# Designing a minibinder for a Priestia phosphoribosyltransferase domain

The target was a phosphoribosyltransferase domain-containing protein from Priestia.

Target sequence: MDCQKWNDASFFNRSLYTYNDFMQSIIERFKFQGDYEIIQAFKEQWYKCYKKECNPKAILVPIPLTDERLYERGFNQSLALAELISDNIEMPLVRCSGTKQSKKNRRSRLAERLEFKVVDSSMVTNQEFLLIDDIYTTGATVRQAASCLQEAGARSVRSLTLIRA

Starting minibinder: MKKLEKLLERLKKATNKSDARKLFVEILKEILKKFLENEDDDDDDEIEEELIEFFEEVYDAYKRVLKRR

In silico complex, binder last:
């Protein structure tokens, strides 16, 4: 399956904060120290951003972690952010890179296969989705996930992220 | 900063984890609000550094309460 063969003109992202030293400190504590309480401080502004910028009928899709990363971190931060918004959450994507080829050339494998796959096309066809993630940098992750959903028949895919770097 | 300093003193004196959690979240909300309000002002690098240092003190106090019993 080829990623990014399709146009991505319908995709756009909104972010609540701009990256700075303070936000780096907060995110590190959230992601790597297990200080889940930090997410509660974001809740009010995060929900307001969602209400202002996003379609309330869109199904929320947290960007998945690989199984390896989920095991290491113990939780999915994008799922935690989605749960602050609503219960209308689906997990139609799995992240495929890194876990199947642990031995040989990790650099080459990572460069070629940071892709997602749809696990159930019936969840995706003619639906509107809002991807949820913590950090938007180049947009490669959300665009790859959006392309995957669009190829499976999604009507619309947008993203909401906490911080834009 | 006077409100935030009072909240920090209350956090330092908290005797149970539920109160400490509420105070920590309240303090962090106020810090985040100040960052959002100050993004329009170009002169506030010193204020941002002050808020970062204050947060580190808040976080240390919070973790100390959580480690008790």
């Amino acid at each position: 399956m080829d990623c990014q063969k399709w146009n991505d003109a319908s995709f756009f992202n909104r972010s609540l904060y701009t990256y700075n030293d303070f936000m780096q400190s907060i995110i590190e504590r959230f992601k790597f120290q297990g200080d889940y309480e930090i997410i509660q401080a974001f809740k009010e502004q995060w929900y307001k951003c969602y209400k202002k910028e996003c379609n309330p009928k869109a199904i929320l899709v947290p960007i998945p972690l690989t199984d390896e990363r989920l095991y290491e971190r113990g939780f999915n931060q994008s799922l935690a952010l989605a749960e602050l918004i609503s219960d209308n959450i689906e997990m139609p994507l799995v992240r495929c890179s890194g876990t199947k080829q642990s031995k040989k050339n990790r650099r080459s494998r990572l460069a070629e296969r940071l892709e997602f796959k749809v696990v159930d096309s019936s969840m995706v066809t003619n639906q509107e989705f809002l991807l949820i993630d913590d950090i938007y940098t180049t947009g490669a992750t959300v665009r790859q996930a959006a392309s995957c959903l669009q190829e499976a028949g999604a009507r619309s895919v947008r993203s909401l992220t906490l911080i834009r770097a | 900063m006077k409100k935030l300093e009072k909240l920090l003193e209350r956090l330092k004196k908290a005797t149970n984890k539920s109160d400490a959690r509420k105070l920590f979240v309240e303090i962090l909300k106020e810090i985040l609000k100040k960052f959002l309000e100050n993004e329009d002002d170009d002169d506030d690098d010193e204020i941002e550094e002050e808020l970062i240092e204050f947060f580190e003190e808040v976080y240390d106090a919070y973790k100390r309460v959580l480690k008790r019993r």

Every structure and outcome described here was computed, and none has been tested in the laboratory.

## The binder's second helix and the loop beyond it

The first step mutated the binder's valine 25 to isoleucine. Val25, in the second helix, lay against Gln40 and Ala41 of the target. Predicted affinity was essentially unchanged, and the starting design remained the current lead. Isoleucine touched the same two residues, so its extra carbon apparently found room but nothing new to grip.

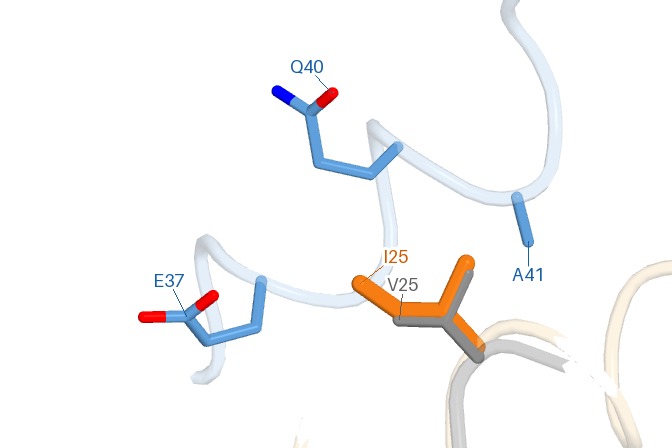
Valine 25 to isoleucine beside Glu37, Gln40 and Ala41, with the old side chain in gray, the new one in orange and target residues in blue. Dashes in these pictures mark polar contacts in a single prediction; a bond that most other predictions lack is treated as absent in the text.

Next came glutamate 39 to leucine, in the loop after that helix, where Glu39 only grazed the target's Thr18. The mutation was predicted to destabilize the complex severely and was dropped. No reliable binding pose emerged, leaving no contacts to inspect. A greasy side chain may simply be ill suited to this very polar, acidic loop.

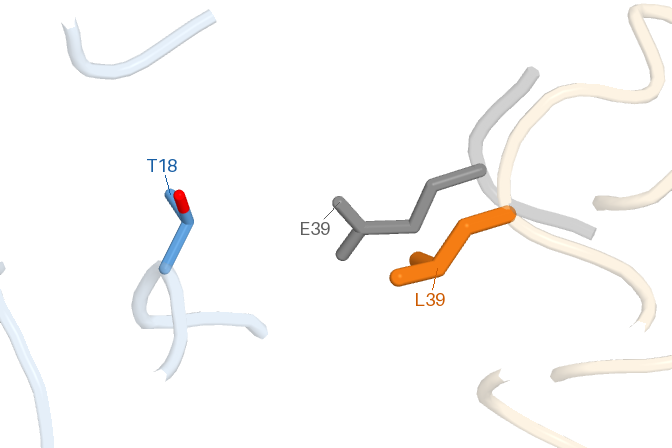
Glutamate 39 to leucine, shown with the target's Thr18.

Back in the helix, leucine 28 was changed to methionine. Leu28 rested on the target's Ile38 and Ala41, a hydrophobic stretch of helix surface. The calculation disfavored this mutation, so the leucine stayed. The variant could not be placed on the target with confidence. Methionine is also nonpolar, but it is longer and more flexible, which suggests that the site cared about leucine's compact, branched shape.

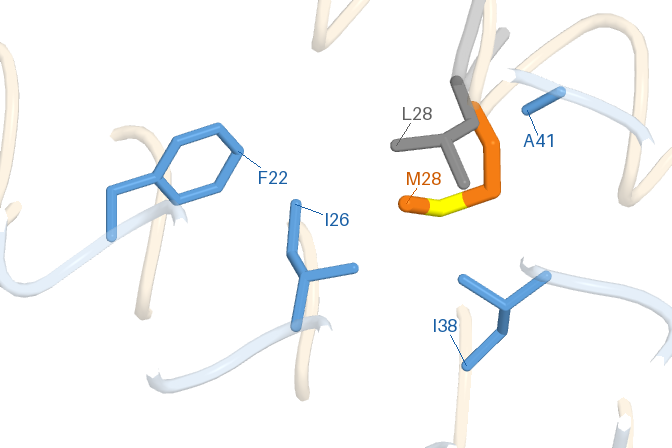
Leucine 28 to methionine, with target residues Phe22, Ile26, Ile38 and Ala41.

The following step took glutamate 39 to glutamine, again replacing a side chain that did little more than brush the target's Thr18. This was predicted to be advantageous, and the variant became the current lead. Gln39 lay against the target's Tyr17 and Thr18 and formed a hydrogen bond to the Thr18 backbone. An amide can donate such a bond, whereas a carboxylate cannot. The mutation also removed a charge from a crowded run of acidic binder residues while keeping the position polar, and that alone could have been the benefit.

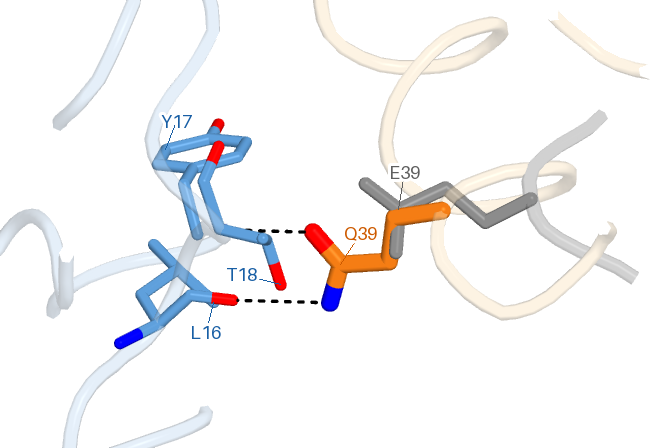
Glutamate 39 to glutamine next to the target's Leu16, Tyr17 and Thr18.

## The aromatic face of the third helix

Tyrosine 62 to methionine was tried on this new background. Tyr62, in the binder's third helix, leaned on the target's Glu37 and was hydrogen-bonded to it. The result was a large predicted loss, and the mutation was discarded. The model gave no trustworthy pose. Methionine offers neither a flat ring nor a hydroxyl for a carboxylate to accept a bond from, and either absence might have mattered.

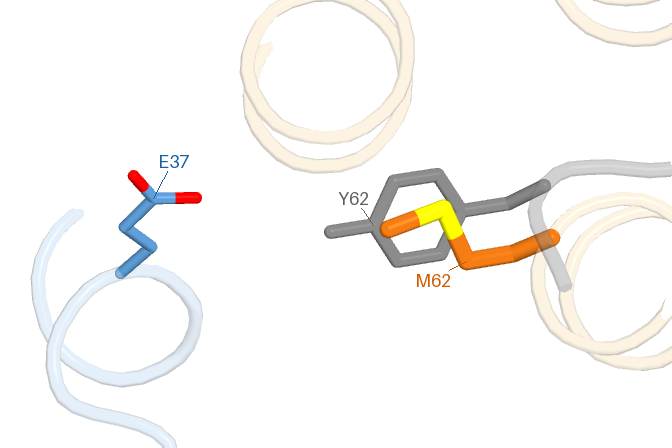
Tyrosine 62 to methionine, shown with the target's Glu37.

Two turns earlier in the same helix, phenylalanine 55 was mutated to leucine. Its ring spanned Phe22, Ile26 and Arg29 of the target. Predicted affinity was much lower, and the current lead was retained. Leu55 still reached Ile26 and Arg29, but no longer Phe22. Elsewhere, the binder's Arg21 gained a salt bridge to the target's Glu37, while its Lys63 lost one to Asp35 and its Val25 and Tyr62 lost some packing. The smaller side chain probably left the patch underfilled and let the binder shift.

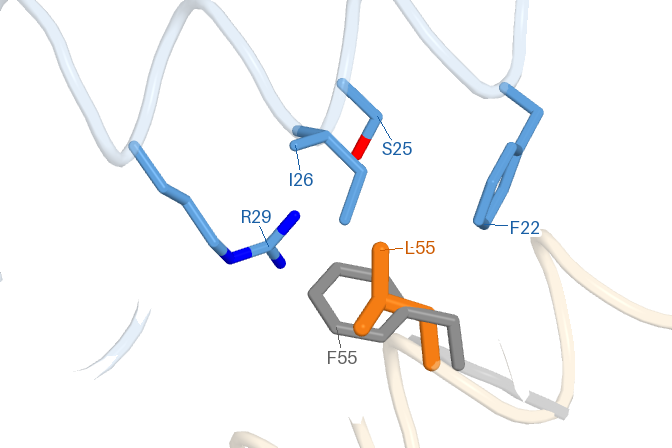
Phenylalanine 55 to leucine among target residues Phe22, Ser25, Ile26 and Arg29.

## The second helix and its loop, around target Tyr17 and Ile38

Leucine 36 to glutamate altered the end of the second helix, where Leu36 nestled against the target's Leu16, Tyr17 and Gln45. It was predicted to be damaging and was not kept. Glu36 made only glancing contact with Tyr17, and the binder's Gln39 lost its hydrogen bond to the Thr18 backbone, although the Arg21 salt bridge to target Glu37 appeared. Leucine seemed to provide a snug nonpolar fit that also held the neighboring loop near the target.

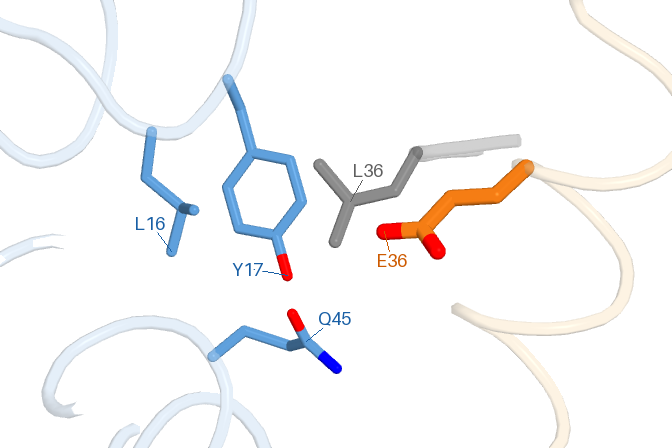
Leucine 36 to glutamate, with Leu16, Tyr17 and Gln45 of the target.

The run then tried leucine 28 to histidine. In the current lead, Leu28 touched the target's Ile26, Ile38 and Ala41. The calculation strongly disfavored the mutation, and it was set aside. As with methionine, there was no dependable pose. A flat, polar imidazole would be expected to fit poorly among aliphatic side chains that offer it no hydrogen-bonding partner.

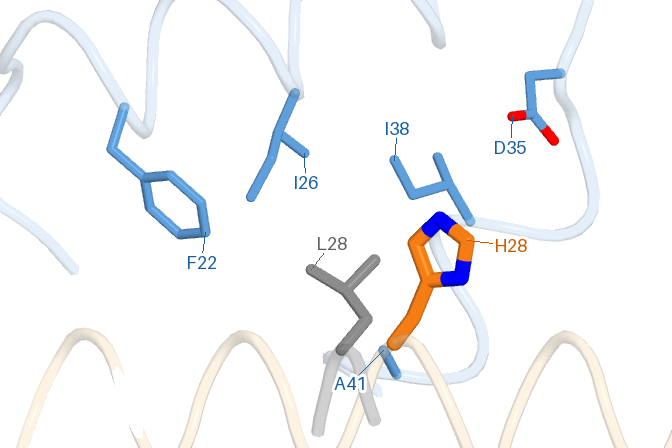
Leucine 28 to histidine, with target residues Phe22, Ile26, Asp35, Ile38 and Ala41.

Glutamine 39 to asparagine shortened the side chain that lay on the target's Tyr17 and Thr18 and bonded to the Thr18 backbone. The mutation was predicted to be tolerated, with no real change, so glutamine stayed. Asn39 made no lasting contact with the target, though the binder's Arg21 now touched Glu37 and its Leu28 touched Phe22. The glutamine's hydrogen bond was therefore apparently dispensable. Taken together, the variants at this position pointed to a preference for a neutral, polar residue more than for any particular contact.

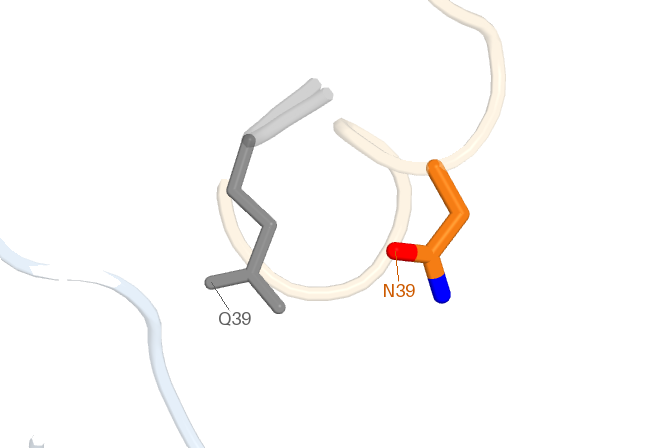
Glutamine 39 to asparagine, with the old binder laid onto the new pose and no target residue near enough to draw.

The next step was leucine 36 to methionine, at the contact with the target's Leu16, Tyr17 and Gln45. Predicted affinity fell, and the current lead was unchanged. Met36 held on to Tyr17 alone. Once more the Gln39 backbone hydrogen bond vanished and the binder's Arg21 paired with target Glu37. Since a nonpolar replacement and a charged one had both lost ground, leucine's shape was probably important here as well as its hydrophobicity.

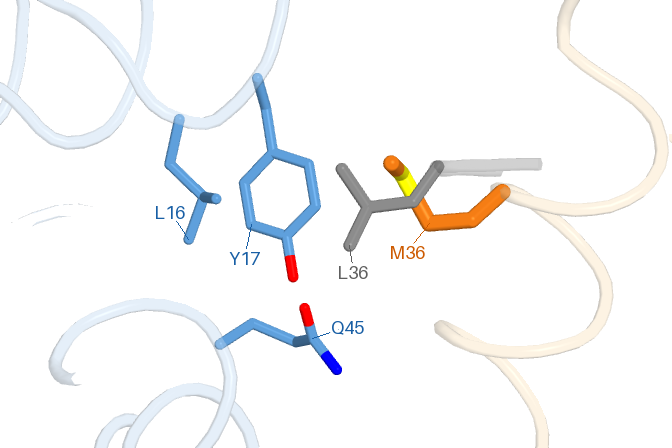
Leucine 36 to methionine beside the target's Leu16, Tyr17 and Gln45.

Next door, phenylalanine 35 was mutated to glutamine. Phe35 sat against the target's Asn20 and Phe22. This mutation was predicted to stabilize the complex greatly, and it was carried forward as the current lead. Gln35 packed against Tyr17, Phe22 and Met23 and made a hydrogen bond to Asn20, while the binder's Leu51 came into contact with Phe22. The site lay where a hydrophobic patch met a polar loop. Glutamine likely suited both, with its methylenes on the patch and its amide paired with Asn20, and removing the bulky ring may have let the third helix settle closer.

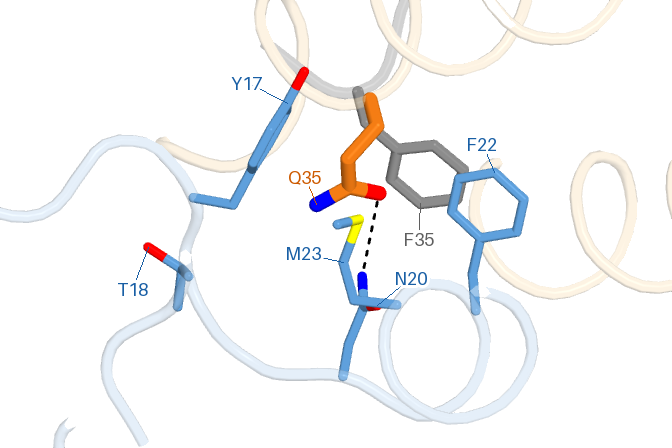
Phenylalanine 35 to glutamine, surrounded by target residues Tyr17, Thr18, Asn20, Phe22 and Met23.

## The third helix, from target Phe22 to Glu37

Phenylalanine 55 to leucine was then tested with Gln35 in place. Here Phe55 covered the target's Phe22, Ser25, Ile26 and Arg29. The outcome was a predicted loss, milder than before, and the phenylalanine was kept. Leu55 retained only Phe22 and Ile26, and the salt bridge from the binder's Glu56 to target Arg29 broke. The binder's Phe24 and Tyr59 also lost packing, which new contacts from its Arg21 and Leu28 to Glu37 evidently did not offset. On both backgrounds, leucine seemed too small to span the surface that the ring covered.

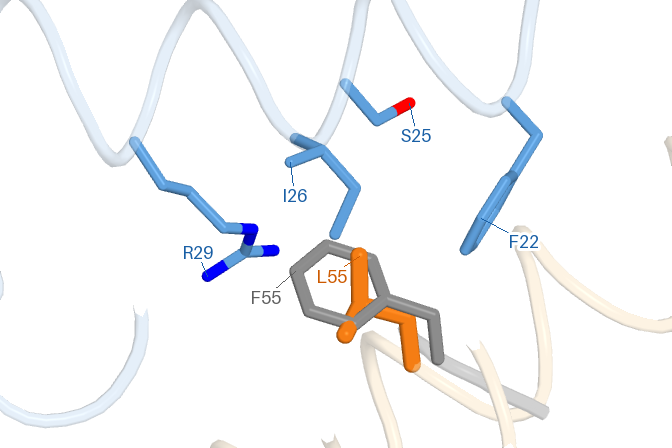
Phenylalanine 55 to leucine on the Gln35 background, with the target's Phe22, Ser25, Ile26 and Arg29.

Tyrosine 62 to isoleucine replaced the residue that rested on the target's Glu37 and hydrogen-bonded to it. It was disfavored by the calculation and went no further. Ile62 had no persistent target contact. The binder's Tyr59 lost both its hydrogen bond and its packing with Asp35, and Phe24 came away from Ile38, although Arg21 again bridged to Glu37. Like methionine, isoleucine lacks the ring and hydroxyl, so tyrosine's reach and polar tip were plausibly what secured this acidic edge.

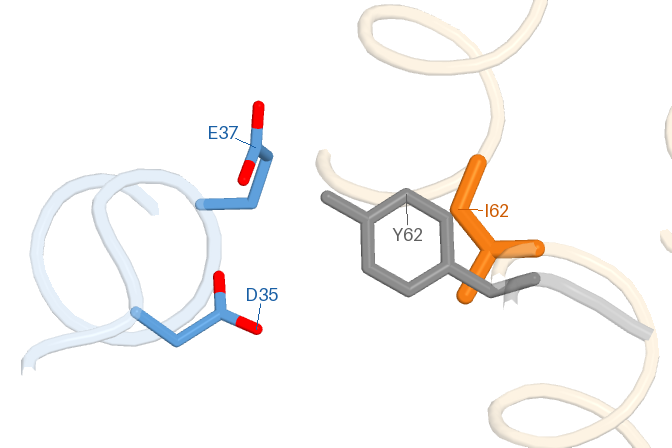
Tyrosine 62 to isoleucine near the target's Asp35 and Glu37.

## The middle of the second helix and the C-terminus

Leucine 28 to glutamate placed a charge at the position that touched the target's Ile38 and Ala41. It was predicted to be highly damaging and was rejected. The calculation again failed to settle on a pose. Burying a carboxylate against nonpolar side chains is costly, and the target's nearby Glu37 could have added repulsion.

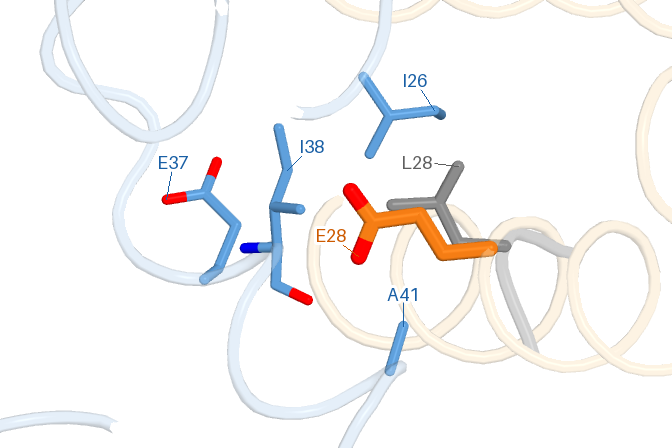
Leucine 28 to glutamate, with the variant laid onto the earlier design's pose beside target residues Ile26, Glu37, Ile38 and Ala41.

One turn along, isoleucine 31 was changed to leucine. Ile31 contacted the target's Phe22. The step brought a predicted gain, and the variant took over as the current lead. Leu31 touched that same residue, so the contacts did not explain the difference. Leucine's greater helix propensity, or a subtly better fit against the ring, could have been responsible.

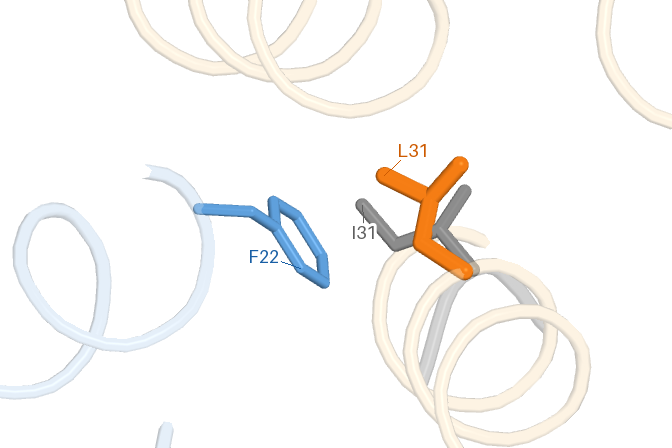
Isoleucine 31 to leucine against the target's Phe22.

Lysine 29 to glutamate reversed the charge of a binder residue lying against the target's Ala41. Predicted affinity stayed about where it was, and the lysine was retained. Glu29 made the same contact. Presumably it involved the hydrocarbon stem common to both side chains, with the charged tip left in solvent.

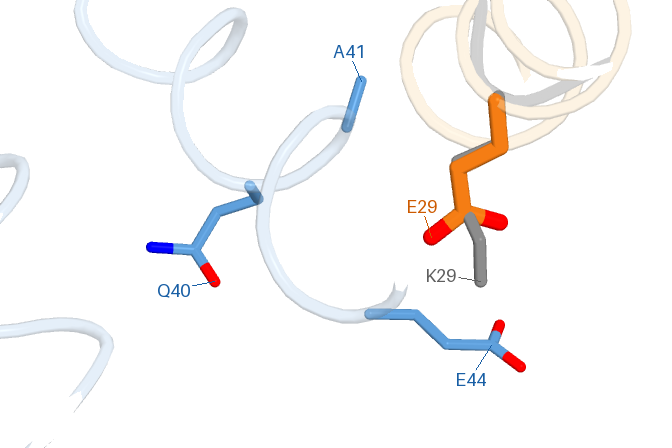
Lysine 29 to glutamate, with the target's Gln40, Ala41 and Glu44.

At the binder's C-terminus, arginine 69 was mutated to asparagine. Arg69 had no consistent contact with the target. The calculation neither favored nor disfavored the mutation, and it was not adopted. Asn69 also stayed clear of the target, as one would expect of a position outside the interface.

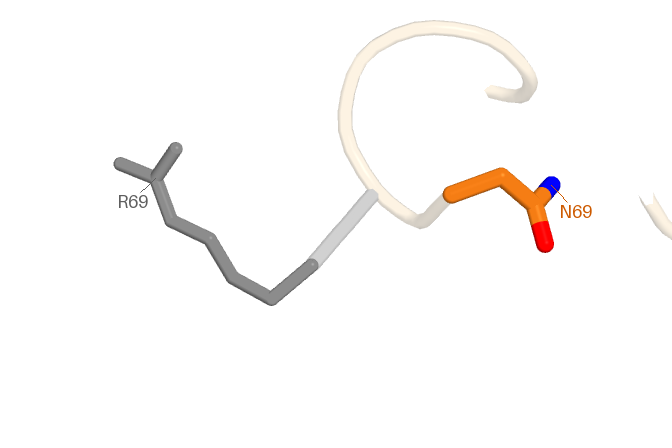
Arginine 69 to asparagine, with the old binder laid onto the new pose and no target residue close enough to show.

## The whole interface

The best design combined glutamate 39 to glutamine, phenylalanine 35 to glutamine and isoleucine 31 to leucine. Its predicted affinity was far higher than that of the starting design, and its interface was modelled with confidence.

Final sequence: MKKLEKLLERLKKATNKSDARKLFVEILKELLKKQLENQDDDDDDEIEEELIEFFEEVYDAYKRVLKRR

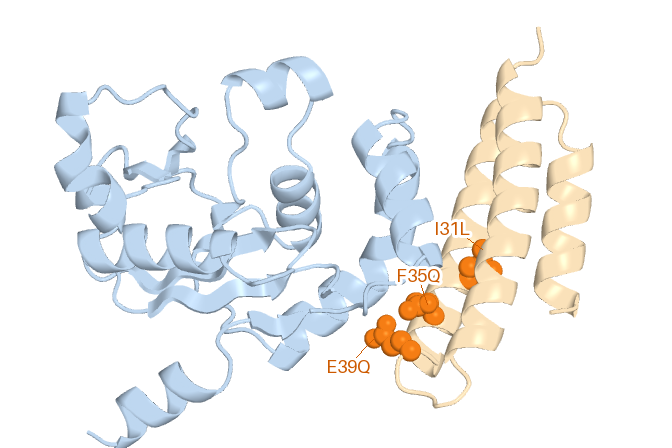
The final complex, with the target in pale blue, the binder in pale orange and the side chains that differ from the start as orange spheres.

For this target, the predictions favored close-fitting nonpolar side chains over the patch formed by its Phe22, Ile26, Ile38 and Ala41. On the binder, that meant leucine at 28 and 31 and phenylalanine at 55, with another leucine at 36 against the target's Leu16, Tyr17 and Gln45. The binder's Phe24 and Leu32 also lay in this core, but were never varied.

Around the rim, the predictions favored polar groups: glutamine at 35 to meet the target's Asn20, a neutral amide at 39, and tyrosine at 62 to meet its Glu37. The binder's Glu56 paired with target Arg29, and its Tyr59 and Lys63 with Asp35, though these positions were not mutated either. Positions 25, 29 and 69 each accepted the one alternative tried.

The calculations argued against polar or charged residues at 28, glutamate at 36, methionine in place of either of those leucines, a hydrophobic residue at 39, and trading the aromatic rings at 55 and 62 for aliphatic side chains.